# Variants of a minibinder against an HTH arsR-type domain-containing protein

Target sequence: MVPDIDDDELEDMMMRGPTAGKAKMGDHDMMFKALGNPVRRRIIVSIGAFGKVLPEVVKETGADRSQVDYHLDFLRKGEYATVEGDMVRLTDKGLGLLANI

Starting binder sequence: DLRAFAFFSEKGAVIILSAIFKSTMGTLRDLGASPEQRRRARRALKRIFREAMRIVREAKAAQ

Predicted structure:
């Protein structure tokens, strides 16, 4: 049985998000670079919090297959996303990108 | 359906839930929601956040 979250802890999580009570070293320059491309932003949004199959990502973004492949490779190399079969999902790091769009 | 949160890490869940909270409260402010409407929305979001985090923690404890 997992105890209920303390109300103060919950409020801190809601207001401060993932940095609640923790210091985070210098990743914001990489995040700005990752979010700098409008096509890549559309791809991240299309993948979403829960993942999406690659054909649907292509369809929803309107980007051609080669653009999606290029940006997905960027996201995979940066550990922002994973691909398992056709399913594309964001990592915790990638969810950080999504949260800042 | 909050049961999908069983597949997130705690960090991932906090990332998404805090973004939803900020977006929702920002939208209500932009639409001119009354203080009462904002308090009601905040309470509802707090309940959702609490339940989602409980699901995440229970799934992790079961591993």
């Amino acid at each position: 049985m997992v105890p209920d979250i303390d109300d103060d802890e919950l409020e801190d999580m809601m207001m401060r998000g993932p940095t609640a009570g923790k210091a985070k070293m210098g990743d914001h320059d990489m995040m700005f670079k990752a979010l700098g491309n409008p096509v890549r932003r559309r791809i991240i949004v299309s993948i979403g919090a829960f993942g999406k199959v690659l054909p649907e990502v292509v369809k929803e973004t309107g980007a051609d297959r080669s653009q999606v492949d290029y940006h997905l490779d960027f996201l995979r190399k940066g550990e922002y996303a994973t691909v398992e079969g056709d399913m594309v999902r964001l990592t915790d790091k990638g969810l950080g990108l999504l949260a800042n769009i | 359906d909050l049961r999908a949160f069983a597949f997130f890490s705690e960090k991932g869940a906090v990332i998404i839930l805090s973004a939803i909270f900020k977006s929702t409260m920002g939208t209500l402010r932009d639409l001119g929601a009354s203080p009462e409407q904002r308090r009601r929305a905040r309470r509802a979001l707090k309940r959702i956040f609490r339940e989602a985090m409980r699901i995440v923690r229970e799934a992790k404890a079961a591993q």

All structures and outcomes described here were predicted by computation, not measured.

## Step 1: F8L and F21Y

F8L altered a binder loop and F21Y altered helix 2; the starting design had no reliable placement from which to assign contacts. Predicted affinity improved greatly, and this variant became the incumbent, the best design so far. L8 lay against target F50, and Y21 against target M14 and M15. Either hydrophobic contact may have helped seat the binder.

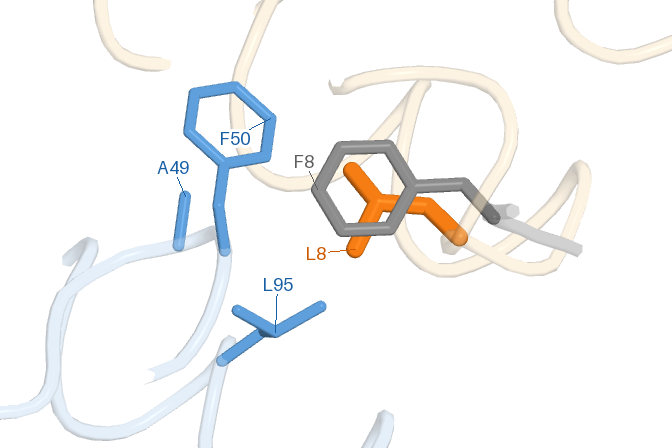
F8L near target A49, F50 and L95, with the old side chain gray, the new one orange and target residues blue. Dashes in these pictures mark polar contacts in a single prediction; the text counts only contacts that most of the models share.

## Step 2: A4P

A4, in helix 1, touched target F50. With A4P, the binder was predicted to bind more tightly, and the edit was kept. Proline touched the same residue, so the contacts did not explain the gain; its ring may have stiffened the start of the helix.

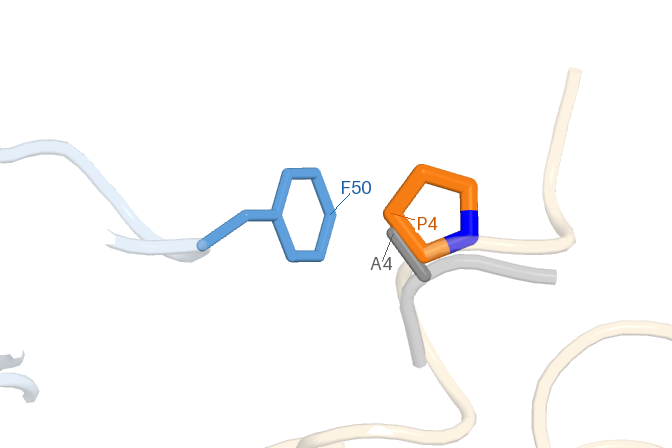
A4P beside target F50.

## Step 3: F7Q, I16W and S18R

F7, in helix 1, had no stable contact. In helix 2, I16 touched target A49, L95 and L98, while S18 grazed target M13, M14, G17 and P18. The variant was predicted to associate more readily than the incumbent and replaced it. Q7 hydrogen-bonded to target R89, and W16 covered target A49 and L98. R18 lay along target M14, R16 and G17, hydrogen-bonding to the backbone of M14 and M15. Arginine's reach and the new polar contacts may have helped, but no edit was tested alone.

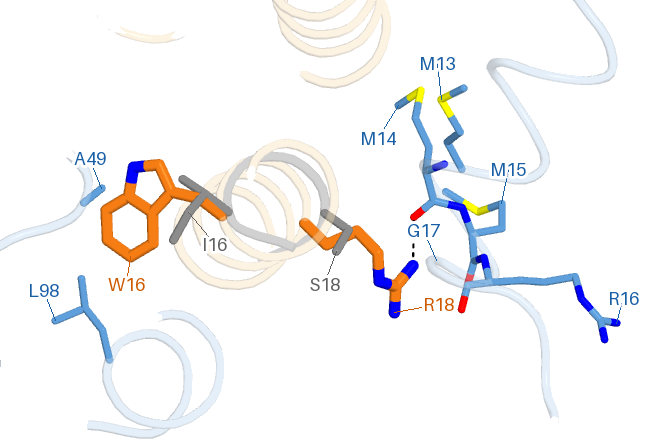
S18R and I16W with target M13 to G17, A49 and L98.

## Step 4: E10P and I15Y

In helix 2, E10 brushed target M13, and I15 rested on target D92 and L95. Predicted affinity after these edits fell sharply, and neither was kept. The binder could no longer be placed reliably. Proline may have distorted the approach to the helix, or tyrosine may have crowded the target surface.

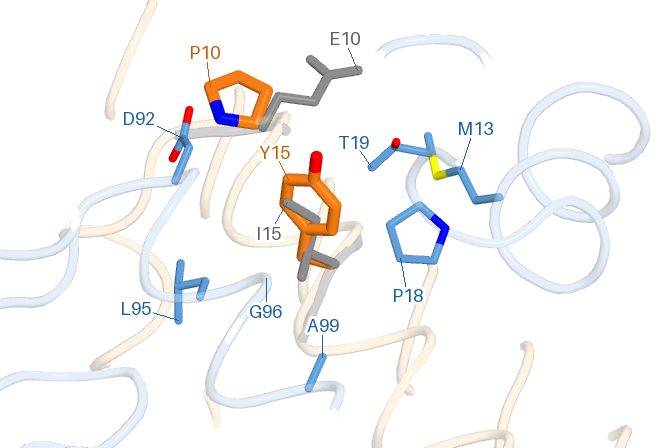
I15Y and E10P near target M13, P18, D92 and L95.

## Step 5: F5D, I15V and R57G

F5, in helix 1, touched target F50, and I15 met target D92 and L95. R57, in helix 3, lay against target I5 and formed a salt bridge with target E9. With these edits, the binder was predicted to bind far less tightly, and the incumbent stood. No dependable pose emerged, plausibly because nonpolar surface was removed from all three helices at once.

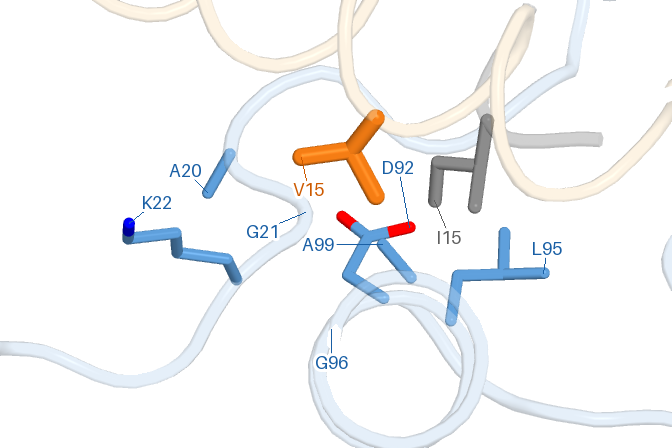
I15V near target D92, L95, G96 and A99.

## Step 6: L8M

The binder's loop residue L8 rested on target F50. The L8M variant was predicted to associate far less readily and was dropped. Methionine touched target L95 as well as F50, so lost contacts were not the explanation. Leucine's branched shape may have fitted better than a flexible chain.

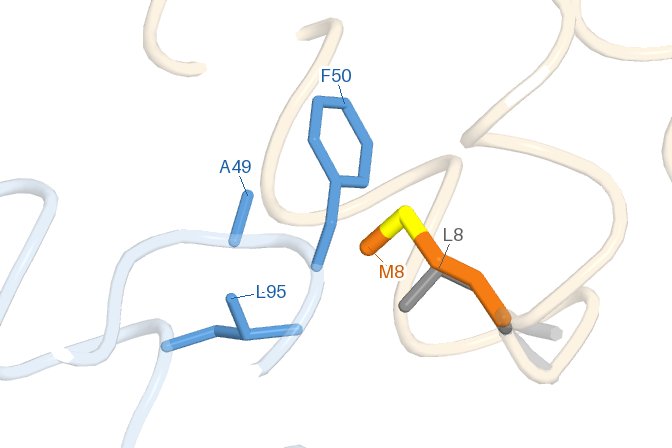
L8M with target A49, F50 and L95.

## Step 7: F49M

F49, in helix 3, contacted target L10, M13 and M14. Predicted affinity after F49M was essentially unchanged, and the incumbent remained. M49 retained target L10 and M14, and binder R50 gained contact with target I5. Binder R18 lost its hydrogen bonds to the target backbone, and Y21 lost target M15. Another hydrophobic residue apparently sufficed, and those bonds seemed dispensable in this variant.

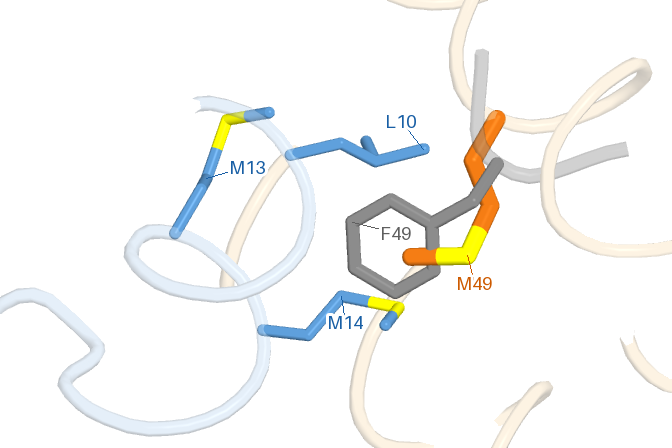
F49M with target L10, M13 and M14.

## Step 8: F5Y and R57Q

F5 leaned on target F50, while R57 touched target I5 and paired with E9. With both edits, modelled binding was much weaker, and they were discarded. Y5 still met target F50, but Q57 touched only target V2. Loss of the salt bridge was a plausible cause, although the added hydroxyl could also have mattered.

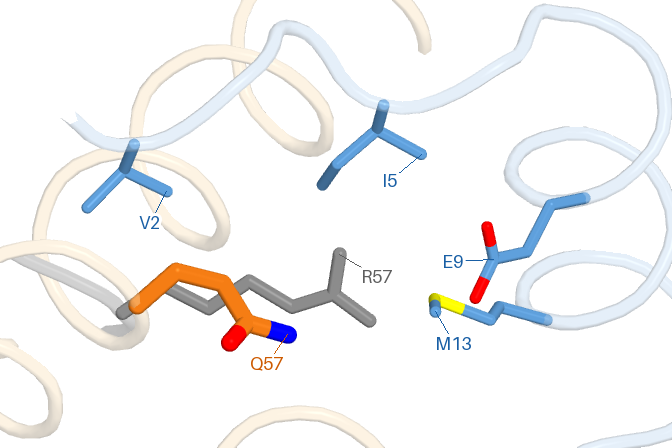
R57Q with target V2, I5, E9 and M13.

## Step 9: I15V, Y21F and R42N

I15 contacted target D92 and L95, Y21 contacted target M14 and M15, and R42 in helix 3 had no consistent partner. The variant was expected to associate far less readily and was not retained. V15 instead met target P18, L98 and A99, F21 kept both methionines, and N42 remained unengaged. Binder L8 and W16 gained contacts, but S9 lost its hydrogen bond to target D92, and A19 lost target A99. The shorter valine may have reseated helix 2, though its effect was not isolated.

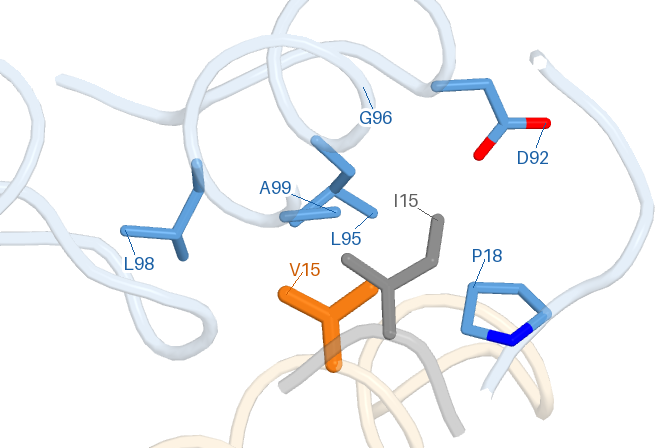
I15V among target P18, D92, L95, L98 and A99.

## Step 10: L8Q and R57L

L8 touched target F50, and R57 engaged target I5 and E9. Computed affinity after these edits dropped steeply, leaving the incumbent in place. The variant had no reliable placement. A polar amide beside an aromatic ring and the removal of a charge pair could each have contributed.

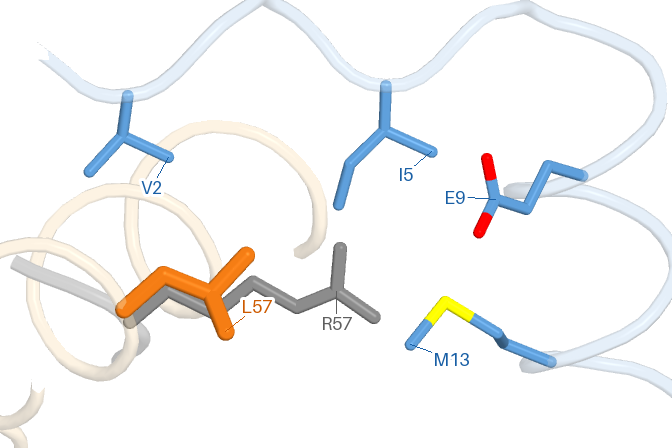
R57L near target V2, I5, E9 and M13.

## Step 11: K11E

K11, in helix 2, lay against target P18 and D92. With K11E, the binder was predicted to bind about as tightly, and lysine was retained. The glutamate kept target P18 but brought a like charge near D92, and binder Y21 lost target M15. Charge at position 11 therefore seemed to matter little.

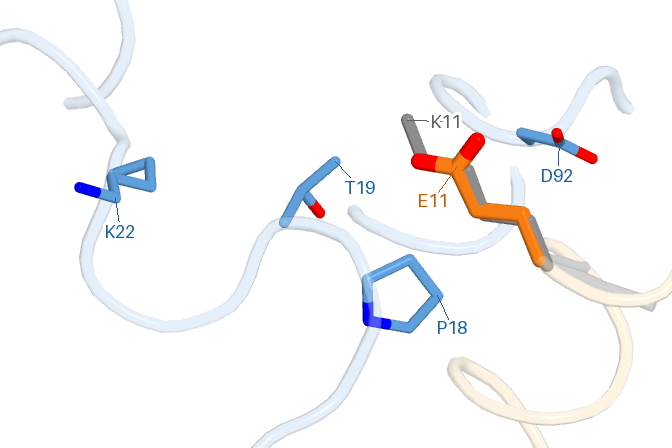
K11E with target P18, T19, K22 and D92.

## Step 12: W16Y

W16 covered target A49 and L98. The W16Y variant was predicted to associate about as readily as the incumbent, which stayed. Tyrosine kept both contacts and added target F50, suggesting that either aromatic ring could fill this space.

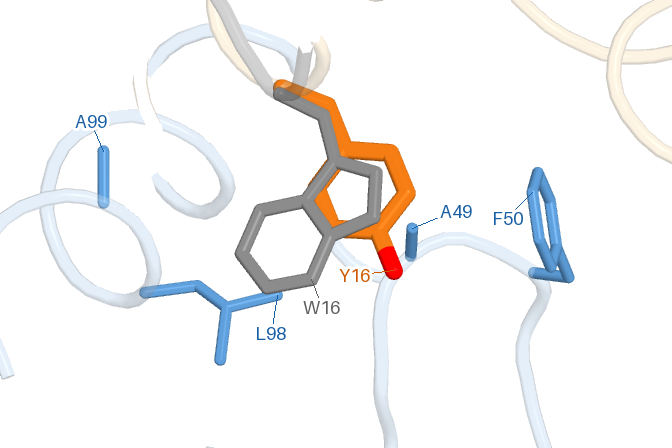
W16Y with target A49, F50, L98 and A99.

## Step 13: M53F

M53, in helix 3, touched target I5 and M13. Predicted affinity after M53F was greatly reduced, and the edit was rejected. F53 met target L10 and M13, while binder F49 lost target M13 and R57 lost target I5. The rigid ring probably disturbed a fit that flexible methionine allowed.

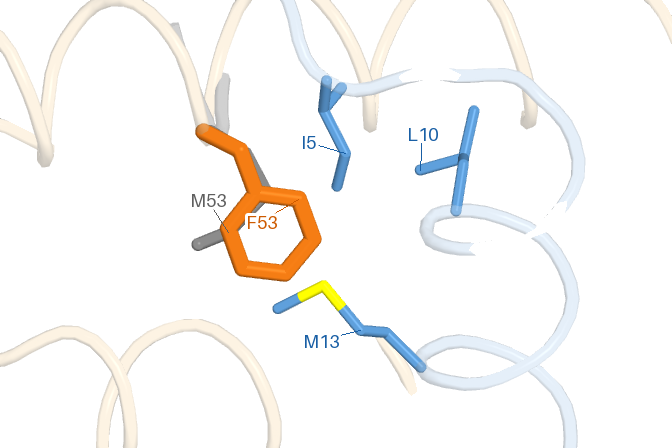
M53F with target I5, L10 and M13.

## Step 14: K11Y, V14L and W16L

Along helix 2, K11 touched target P18 and D92, V14 target G17, and W16 target A49 and L98. With these edits, the binder was expected to bind far less tightly, and none was kept. Y11 retained only target D92, L14 moved to target M13, and L16 met target A49 and F50. Binder Q7 gained a hydrogen bond to the target F50 backbone, but I15 lost target D92 and R18 lost its packing against target M14. Extra bulk at 14 or the missing ring at 16 may have shifted the helix.

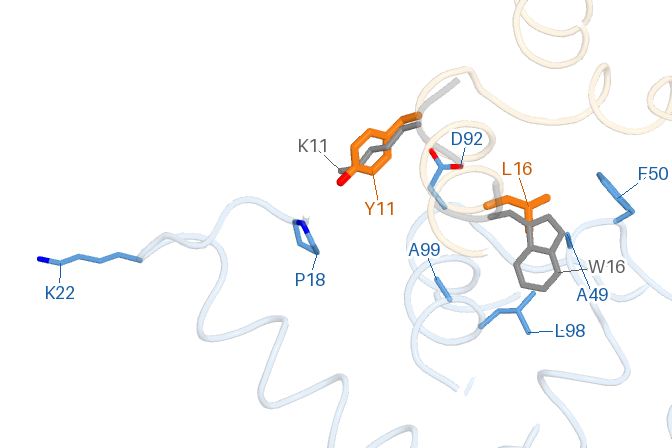
W16L and K11Y with target P18, A49, F50, D92 and L98.

## Step 15: L8F, R40E and R42H

L8 contacted target F50, whereas R40 and R42 in helix 3 had no lasting partners. The variant was predicted to associate far less readily and was set aside. F8 touched target A49, F50 and L95, H42 hydrogen-bonded to target E11, and E40 stayed unengaged; binder Q7 and K46 also gained contacts. These gains left the decline unexplained. Bulk at position 8, or less positive charge near an acidic target segment, may have been responsible.

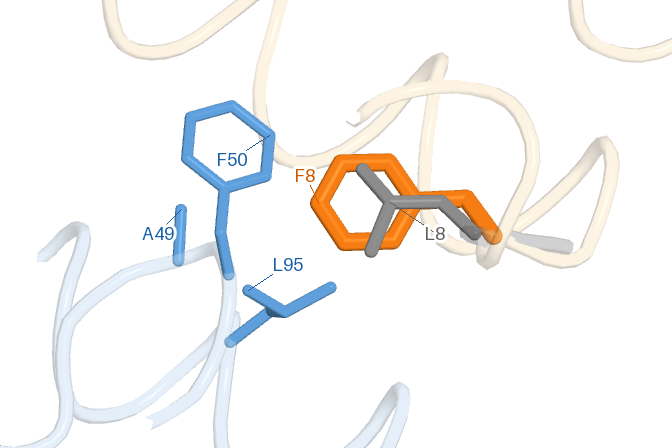
L8F with target A49, F50 and L95.

## Step 16: R18L and A19I

R18 hydrogen-bonded to the backbone of target M14 and M15, and its neighbor A19 touched target A99. Predicted affinity after these edits was reduced, and the incumbent stood. L18 touched target M13, M14, G17 and P18 without hydrogen bonds, and I19 met target L98 and A99. Binder W16 gained target F50, but I15 lost target D92, and both F49 and M53 lost target M13. This wider rearrangement may have mattered as much as the missing bonds.

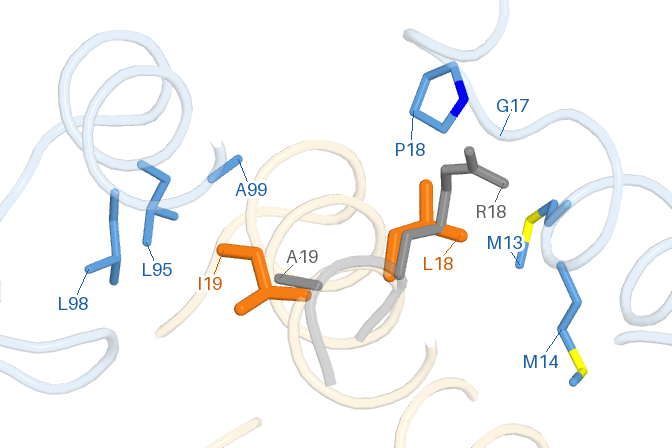
R18L and A19I with target M13, M14, G17, P18, L98 and A99.

## The final design and the target's preferences

The step 3 variant ranked highest, far above the start in predicted binding. It carried A4P, F7Q, F8L, I16W, S18R and F21Y.

Final binder sequence: DLRPFAQLSEKGAVIWLRAIYKSTMGTLRDLGASPEQRRRARRALKRIFREAMRIVREAKAAQ

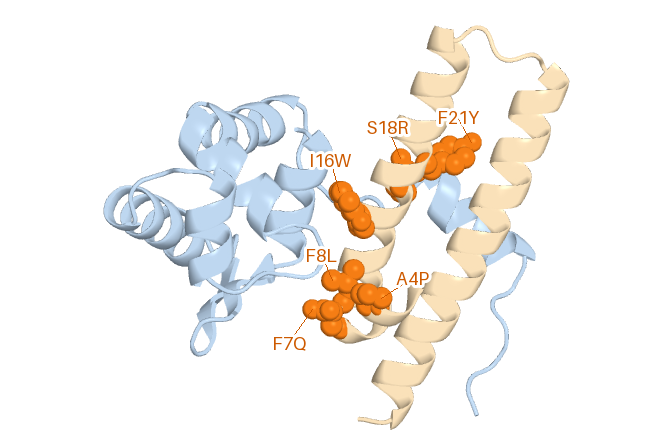
The final complex, with the target pale blue, the binder pale orange and side chains differing from the start as orange spheres.

The predictions favored closely fitted hydrophobic side chains on three target surfaces. Binder P4, F5 and L8 gathered around target F50. Binder I15 and an aromatic residue at 16 covered target L95, L98 and A49. Binder Y21, M53 and either phenylalanine or methionine at 49 lay along the target's methionine-rich helix.

Polar contacts bordered these surfaces. Binder Q7 hydrogen-bonded to target R89, S9 and the G12 backbone to target D92, and R18 to the target backbone. The basic binder residues K46, R50, R54 and R57 complemented the target's acidic stretch of D4, D7, E9 and E11.

The predictions most clearly disfavored methionine at 8 and phenylalanine at 53, suggesting that shape mattered beyond hydrophobicity. Replacing I15 or R57 also accompanied large predicted losses, though always alongside other edits. K11E, W16Y and F49M were each tolerated, and additional contacts alone did not ensure stronger predicted binding.